Side-chain choices for a minibinder against a bacterial RidA protein

How does a small helical protein grip a surface that mixes nonpolar patches with charges of both signs? Covering nonpolar atoms is favorable, but polar groups that lose their water need new partners. That is the problem posed by this site, formed from helices and loops of a bacterial RidA family protein.

Target sequence: MPHDALATSSAQPAASSAPQLHHLQPAGLYDATPNGYTHVVTVHGPAQWAFVSGQGGENQAGDLPDSFAAQAQQALSNLKLALQAAGADMGQVVKLTLLIVDHSEARFNDWQAAVRLHWSDGAPGDGAPSNTLPRFPACTLIPVPRLALPGMLIEVDAVAALPAHAQPARPPLWV

Starting binder, 63 residues: SYIDYVEYYRREYPKDLGSFLNILLAAAEQEGDDDLADLVRELFEANDDGDDDEIDRLVRDYR

Here is the predicted structure of the unmutated complex.
Amino acid sequence: MPHDALATSSAQPAASSAPQLHHLQPAGLYDATPNGYTHVVTVHGPAQWAFVSGQGGENQAGDLPDSFAAQAQQALSNLKLALQAAGADMGQVVKLTLLIVDHSEARFNDWQAAVRLHWSDGAPGDGAPSNTLPRFPACTLIPVPRLALPGMLIEVDAVAALPAHAQPARPPLWV
Amino acid sequence: SYIDYVEYYRREYPKDLGSFLNILLAAAEQEGDDDLADLVRELFEANDDGDDDEIDRLVRDYR
């Protein structure tokens, strides 16, 4: 994870308006961390909520790369851009829903690698200590026969919890 | 950096390194980073060949 993502809850003021996310791997369930997800994520305190539509592997021009790995990486990059438009980042994602065409062990492994790149709390080299546990979102993987566009192999949506501000958010009139 | 993630993956998830290199290649190409993309292609070949000494050389020379 890039070091510039050190905008963690520890940087928030005391009595912060940022919600606290707790990542639970209950002892009675198998450990989901090696599979790149968390069984339960709870959200505590005031929050604004972002609901991000499913992101496919299209680039800005609308072109789909051929490989699953390239589509998975592009889909998560698109998800990141969508979150940023709402004032959120990947670390605030609570839940993912993953739709995948022709699911296989190889595609699962590529997805896992993409998740680990994008949610690599404690990954070495970019500022975070390597001894922290990964904080993966909760996730449901749904194999599907096809998606909206020919050649689309993956679609991912997200729910994220954002800091509440000191005053009520005012929706823009155009929304 | 991405190269730090390669070293991390080699240590912690060695049998999954190929999948990580697939994703890293996609990321490098997405960013237009041709030097990284070329490195990753060489890393993929070395990993596929089981040539740990070549992986060590490639990582060292890139830094």

Every structure and outcome here is computed, and none has been checked by experiment. All changes are in the binder, and each design is built from and compared with the current lead, initially the starting sequence.

Design 1. Glu12, in the binder's first helix, has no steady contact with the target. What does reversing its charge with Glu12→Lys do? Result: Predicted affinity is higher, and this becomes the current lead. Lys12 forms salt bridges with target Asp121 and Asp126. The binder shifts, and its Tyr8 gains a hydrogen bond to target Asp126 while its Tyr5 loses one to target Ser120. A positive charge probably suits this acidic loop better.

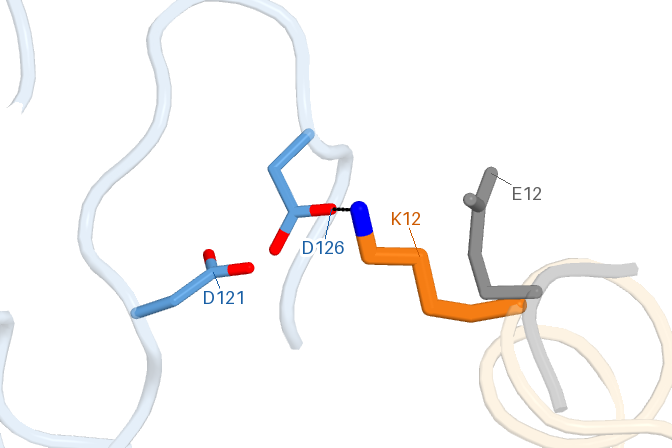
Glu12→Lys, with the old side chain in gray, the new one in orange, and target Asp121 and Asp126 in blue. Each close-up shows one of several predicted models, with close polar atoms joined by dashes; a bond that most other predictions lack is treated as absent in the text.

Design 2. Binder Tyr5 lies against target Leu117, Pro129, Asn131 and Thr132, with hydrogen bonds to Asn131 and the Leu117 backbone, while binder Lys12 holds its salt bridges. How do Tyr5→Ile and Lys12→Asn fare together? Result: Predicted affinity is lower. Ile5 touches target Leu117 and Ser120, Asn12 finds no steady partner, and binder Tyr8 leaves target Asp126. Lost charge pairing is a plausible cause, though the two changes cannot be separated.

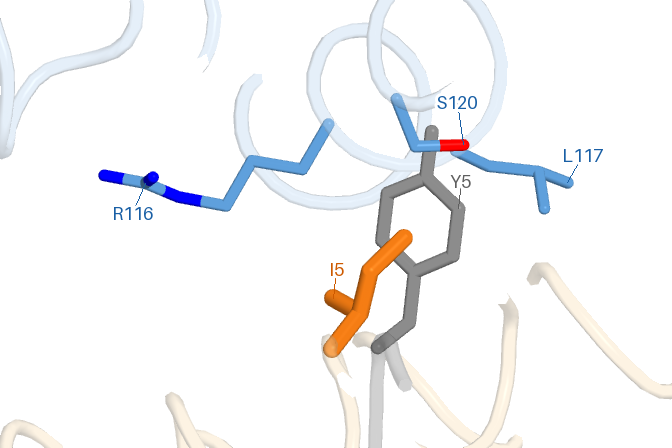
Tyr5→Ile near target Arg116, Leu117 and Ser120, with the old binder laid onto the new pose.

Design 3. Binder Tyr9 rests against target Arg116. What follows when Tyr9→Glu puts an acid there? Result: Predicted affinity is essentially unchanged, and the change is not kept. Glu9 forms a salt bridge with that arginine, as does binder Asp16. The attraction may only just repay the lost ring contact and the cost of stripping water from the charges.

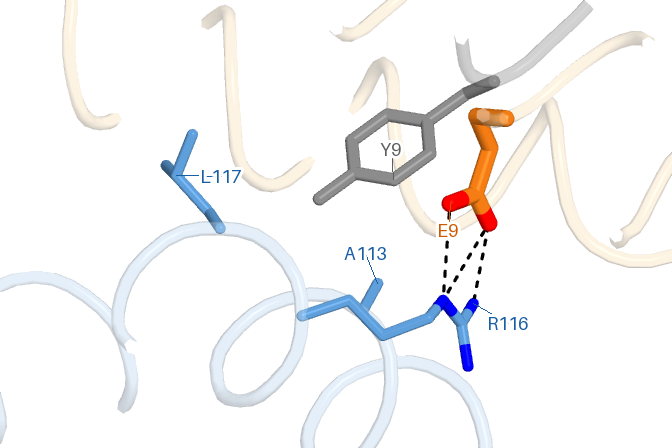
Tyr9→Glu beside target Ala113, Arg116 and Leu117.

Design 4. Ser19, in the binder's second helix, touches target Asn109 and hydrogen-bonds to Asp110. What if Ser19→Ala accompanies Tyr5→Leu, which replaces the ring lying on target Leu117? Result: This is a far poorer predicted binder. No reliable bound arrangement emerges, so new contacts cannot be read. Both changes remove hydrogen-bonding groups, which may contribute.

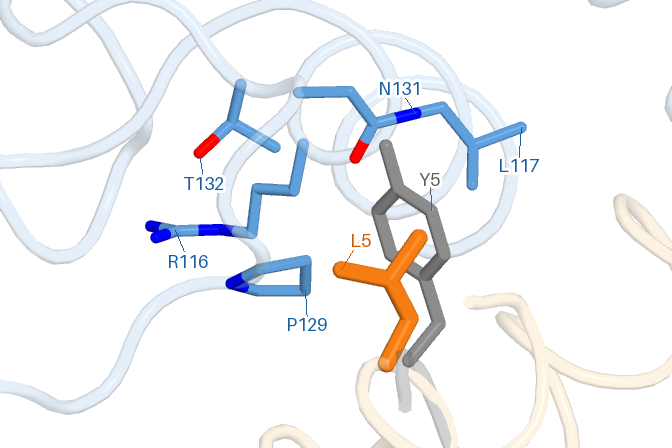
Tyr5→Leu, overlaid on the earlier pose, near target Leu117, Pro129 and Asn131.

Design 5. Consider again binder Tyr9 on target Arg116, and binder Lys12 paired with the loop aspartates. Where do Tyr9→Asp and Lys12→Arg lead? Result: Predicted affinity stays about level, and the current lead stands. Asp9 bridges to target Arg116, while Arg12 only grazes target Leu133 and Pro134. The binder shifts, and new contacts, including a hydrogen bond from its Asn22 to target Asp110, may offset the lost lysine bridges.

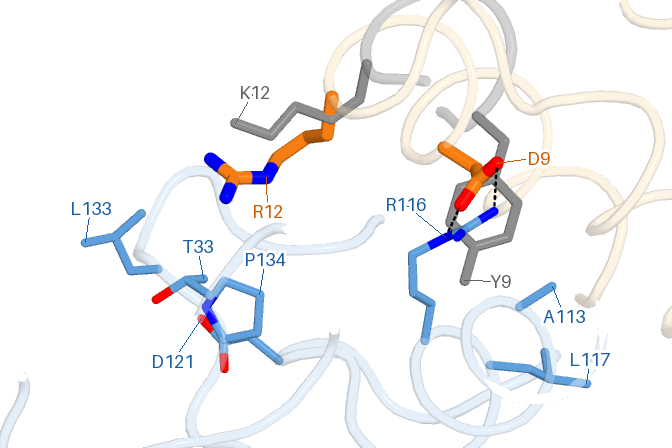
Tyr9→Asp and Lys12→Arg with target Arg116, Asp121, Leu133 and Pro134.

Design 6. Binder Ser19 bonds to target Asp110, and its neighbor Phe20 covers target Ala113. What happens when Ser19→Phe and Phe20→Leu move the ring one position along? Result: Predicted affinity decreases sharply, and the binder cannot be placed with confidence. Crowding at position 19 or reduced coverage at position 20 could be responsible.

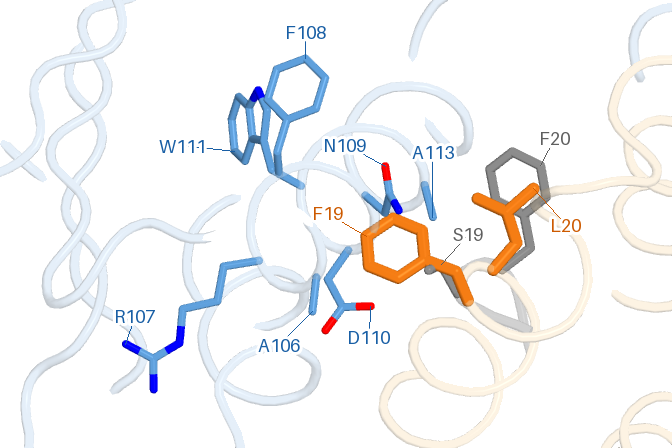
Ser19→Phe and Phe20→Leu, overlaid on the earlier pose, near target Asn109, Asp110 and Ala113.

Design 7. Tyr13, in a binder loop, leans on and hydrogen-bonds to target Arg116, while binder Ala26 sits against target Ala70 and Gln73. What should we expect of Tyr13→Glu with Ala26→Trp? Result: The pair is expected to hurt greatly, and yields no dependable model of the complex. Tryptophan may be too large for the space, though losing the tyrosine could matter too.

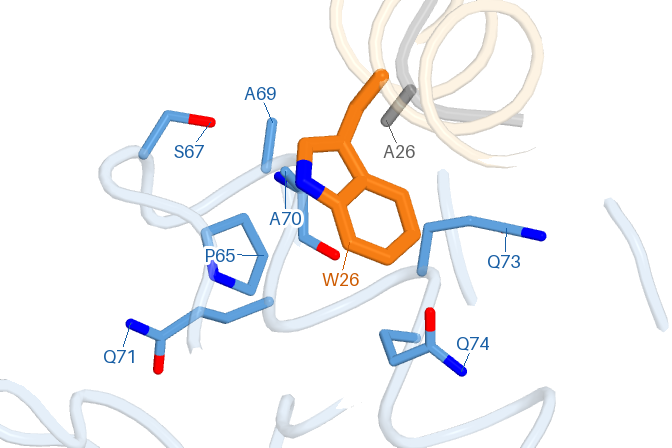
Ala26→Trp, overlaid on the earlier pose, near target Ala69, Ala70 and Gln73.

Design 8. Binder Ile23 nestles among target Ala69, Asp110, Ala113, Ala114 and Leu117. Does Ile23→Met, one nonpolar residue for another, make a difference? Result: Predicted affinity is far lower, and the binder's placement becomes uncertain. This alanine-rich patch seems to prefer a compact, branched shape to a longer, flexible chain.

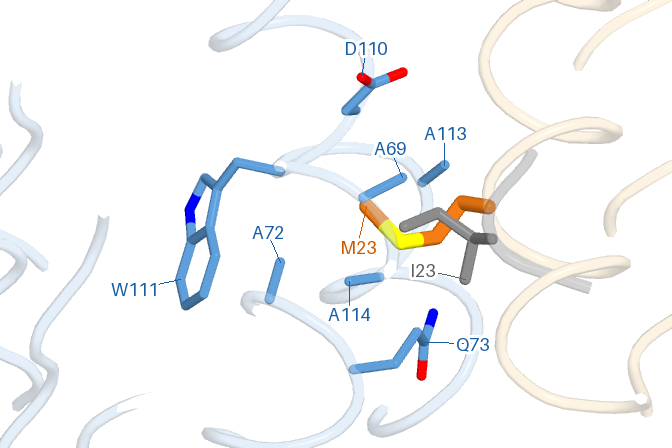
Ile23→Met among target Ala69, Asp110, Ala113 and Ala114.

Design 9. One helical turn further on, binder Ala27 touches target Gln73. How does the site respond to Ala27→Tyr? Result: The modelled interface deteriorates severely, leaving no trustworthy arrangement to inspect. The helices probably approach too closely here to admit a large ring.

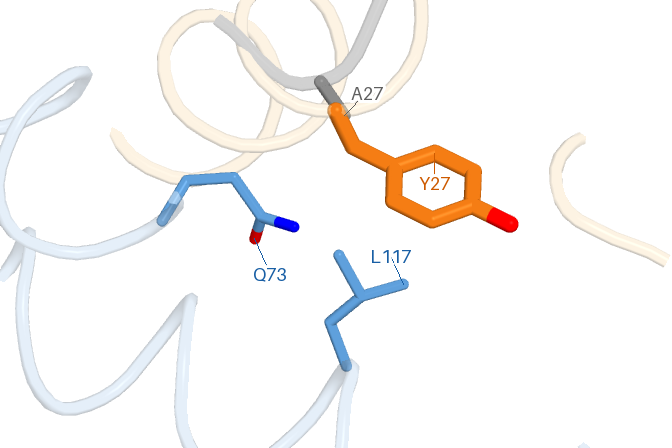
Ala27→Tyr with target Gln73 and Leu117.

Design 10. Binder Asp16 only brushes target Asn109, and binder Tyr9 still rests on target Arg116. What comes of combining Asp16→Lys with Tyr9→Glu? Result: Predicted affinity increases, and both changes enter the current lead. Glu9 bridges to target Arg116, and Lys16 hydrogen-bonds to target Gln112 despite lying near that arginine's like charge. Since Glu9 alone is neutral in design 3, the gain points to Lys16, perhaps with Glu9 easing the repulsion.

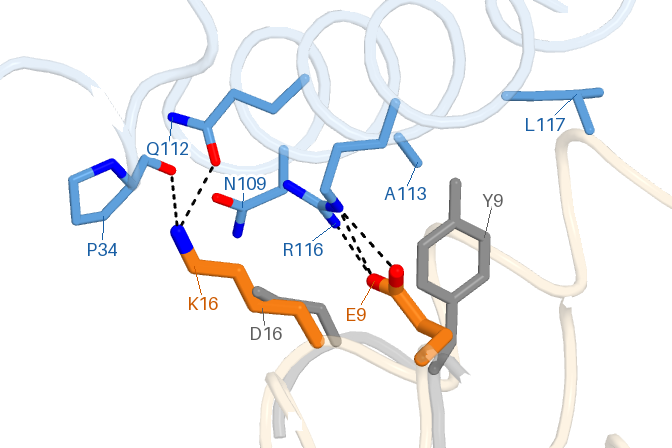
Tyr9→Glu and Asp16→Lys with target Asn109, Gln112 and Arg116.

Design 11. In the current lead, Tyr5 contacts just target Leu117, and binder Asn22 skims target Ala69 and Asp110. What is the effect of Tyr5→Leu with Asn22→Arg? Result: The modelled interface improves, and both changes carry forward. Leu5 meets target Leu133, while Arg22 lies against target Ala69 and forms a salt bridge with Asp110. That bridge is a plausible contributor, but neither change is tested alone. Leu5 also appears in design 4, so its company evidently matters.

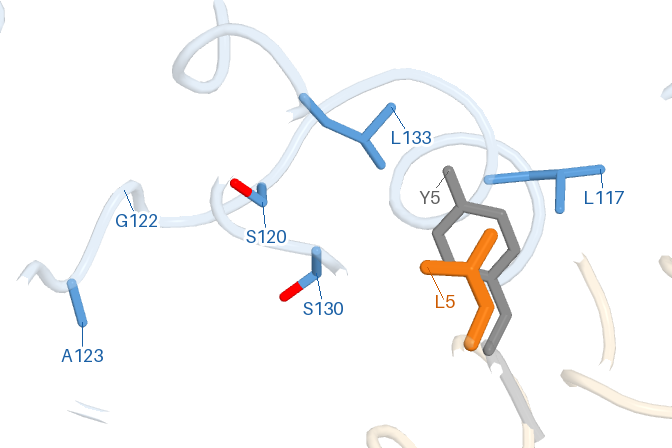
Tyr5→Leu near target Leu117, Ser130 and Leu133.

Design 12. Binder Glu9 pairs with target Arg116, while binder Gln30 hydrogen-bonds to the backbone of target Ala70 and lies along Gln73 and Gln74. How do Glu9→Gly and Gln30→Val compare? Result: The design is a much poorer predicted binder. Gly9 has no steady contact, and Val30 scarcely reaches the two glutamines. The lost polar contacts may both count, as may glycine's tendency to loosen a helix.

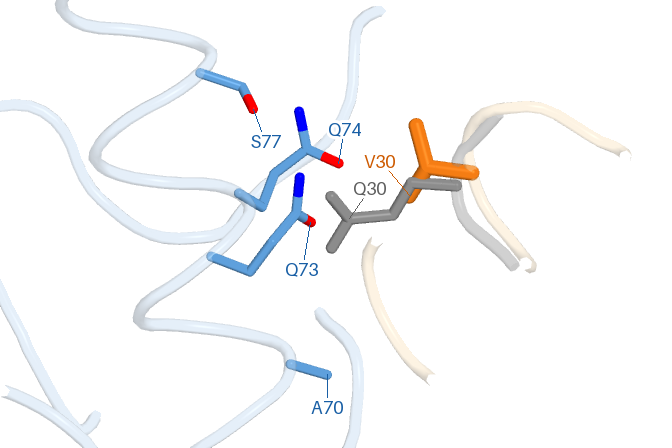
Gln30→Val with target Ala70, Gln73, Gln74 and Ser77.

Design 13. What about Gln30→Arg alone, replacing the amide bonded to target Ala70 with a longer, charged group? Result: Predicted affinity decreases steeply. Arg30 rests on target Ser77 and keeps none of the glutamine's contacts. Together with design 12, this suggests that glutamine's reach and hydrogen bonding fit this spot.

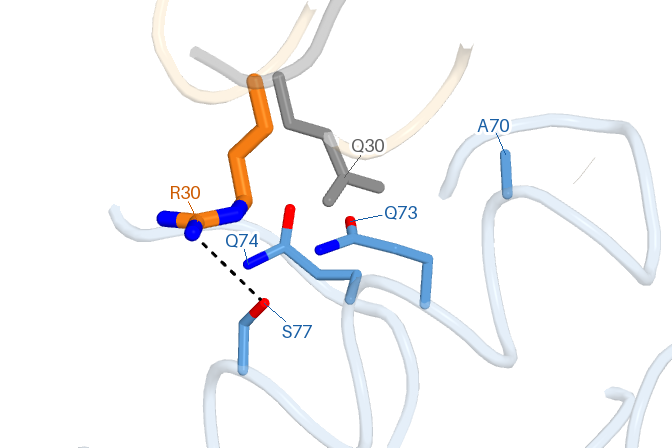
Gln30→Arg with target Ala70, Gln73, Gln74 and Ser77.

Design 14. Binder Lys12 and Arg22 pair with target Asp121 and Asp110, respectively. What do the neutral amides of Lys12→Asn and Arg22→Asn bring? Result: These changes are expected to hurt. Asn12 has no lasting partner, and Asn22 makes only glancing contact with target Ala69 and Asp110. Losing the salt bridges is the likely reason, although the share of each is unknown.

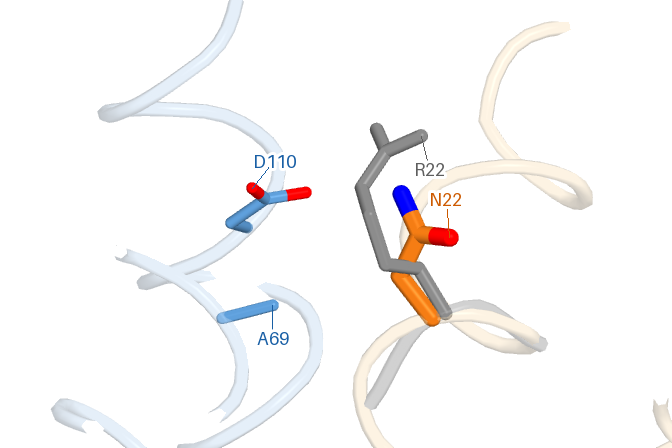
Arg22→Asn beside target Ala69 and Asp110.

Design 15. Binder Phe20 now spans target Ala113, Arg116 and Leu117, whereas the binder's terminal Arg63 has no steady contact. Which way do Phe20→Thr and Arg63→Met move the prediction? Result: Predicted affinity is much lower. Thr20 hydrogen-bonds to target Arg116 without replacing the ring's packing, and binder Lys12 loses its salt bridge. Met63 also has no steady contact, so the missing ring is the likelier cause.

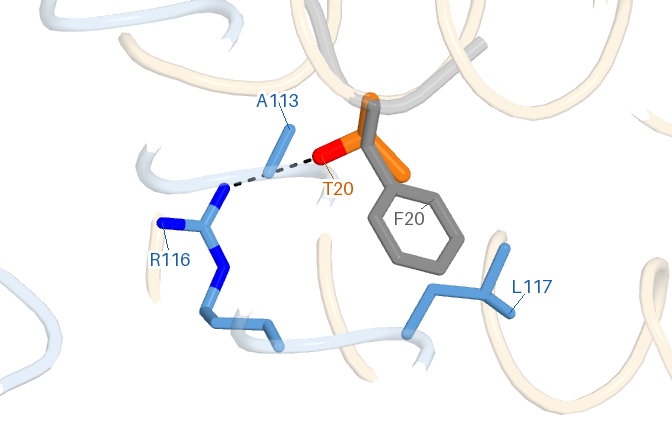
Phe20→Thr with target Ala113, Arg116 and Leu117.

Design 16. Binder Tyr8 lies on target Ala128 and Ser130, while binder Ile3 has no regular partner. How does a design with Ile3→His and Tyr8→Asn do? Result: The modelled interface deteriorates greatly, with no convincing placement of the binder. Losing the ring against the target loop may explain this, but an effect of His3 cannot be excluded.

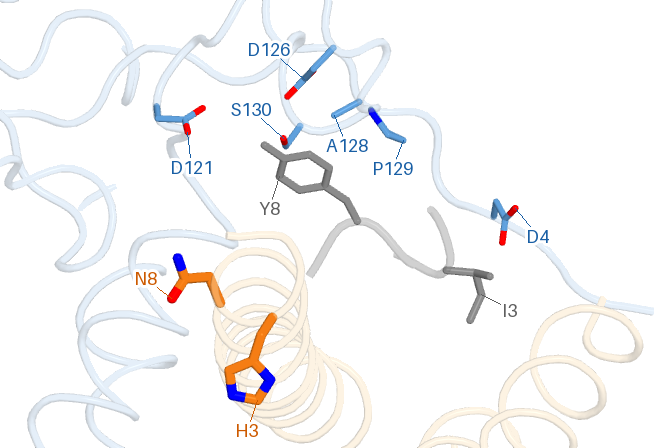
Ile3→His and Tyr8→Asn, overlaid on the earlier pose, with target Ala128, Pro129 and Ser130.

Design 17. Binder Ser19 and Arg22 both engage target Asp110, by a hydrogen bond and a salt bridge. What happens with Ser19→Ala and Arg22→Asp? Result: Predicted affinity decreases. Ala19 still touches target Asn109 but loses the hydrogen bond, and Asp22 sets a negative charge beside target Asp110. Lost pairing and added repulsion probably combine.

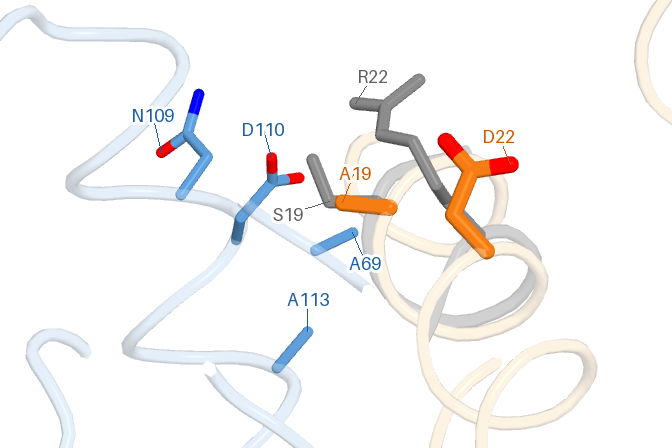
Ser19→Ala and Arg22→Asp with target Ala69, Asn109 and Asp110.

The best of the series is design 11, a far better predicted binder than the start, with a confidently modelled interface. It carries Tyr5→Leu, Tyr9→Glu, Glu12→Lys, Asp16→Lys and Asn22→Arg.

Final sequence: SYIDLVEYERRKYPKKLGSFLRILLAAAEQEGDDDLADLVRELFEANDDGDDDEIDRLVRDYR

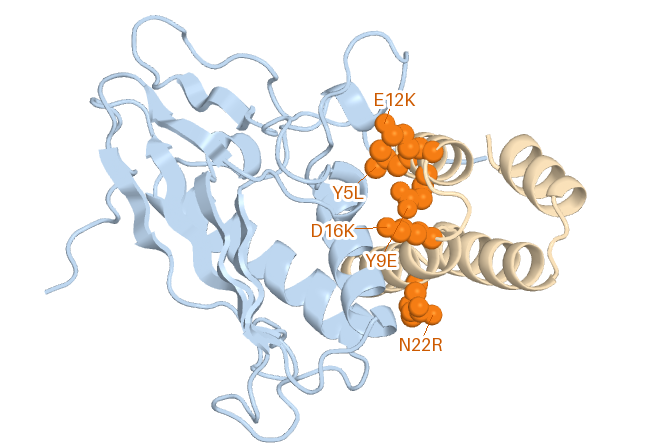
The final complex, with the target in pale blue, the binder in pale orange, and side chains that differ from the start as orange spheres.

What, then, does this target want? On the binder's second helix, the predictions favor a closely fitted core: aromatic Phe20 over target Ala113 and Leu117, branched Ile23 on the alanine-rich patch, small residues at 26 and 27, and Gln30 reaching the backbone of target Ala70. The evidence is cleanest at positions 23, 27 and 30, each changed alone.

Around that core, they favor complementary polar groups: binder Lys12 toward target Asp121, binder Ser19 and Arg22 toward target Asp110, and binder Lys16 toward target Gln112, accompanied by binder Glu9 at target Arg116. The binder's Tyr8 and Tyr13 also look worth keeping, though that rests on paired changes.

The predictions disfavor bulk where the helices come close, loss of the core's shape, and an acid facing target Asp110. Nor does a new salt bridge guarantee higher predicted affinity, since it must be weighed against the contact it replaces.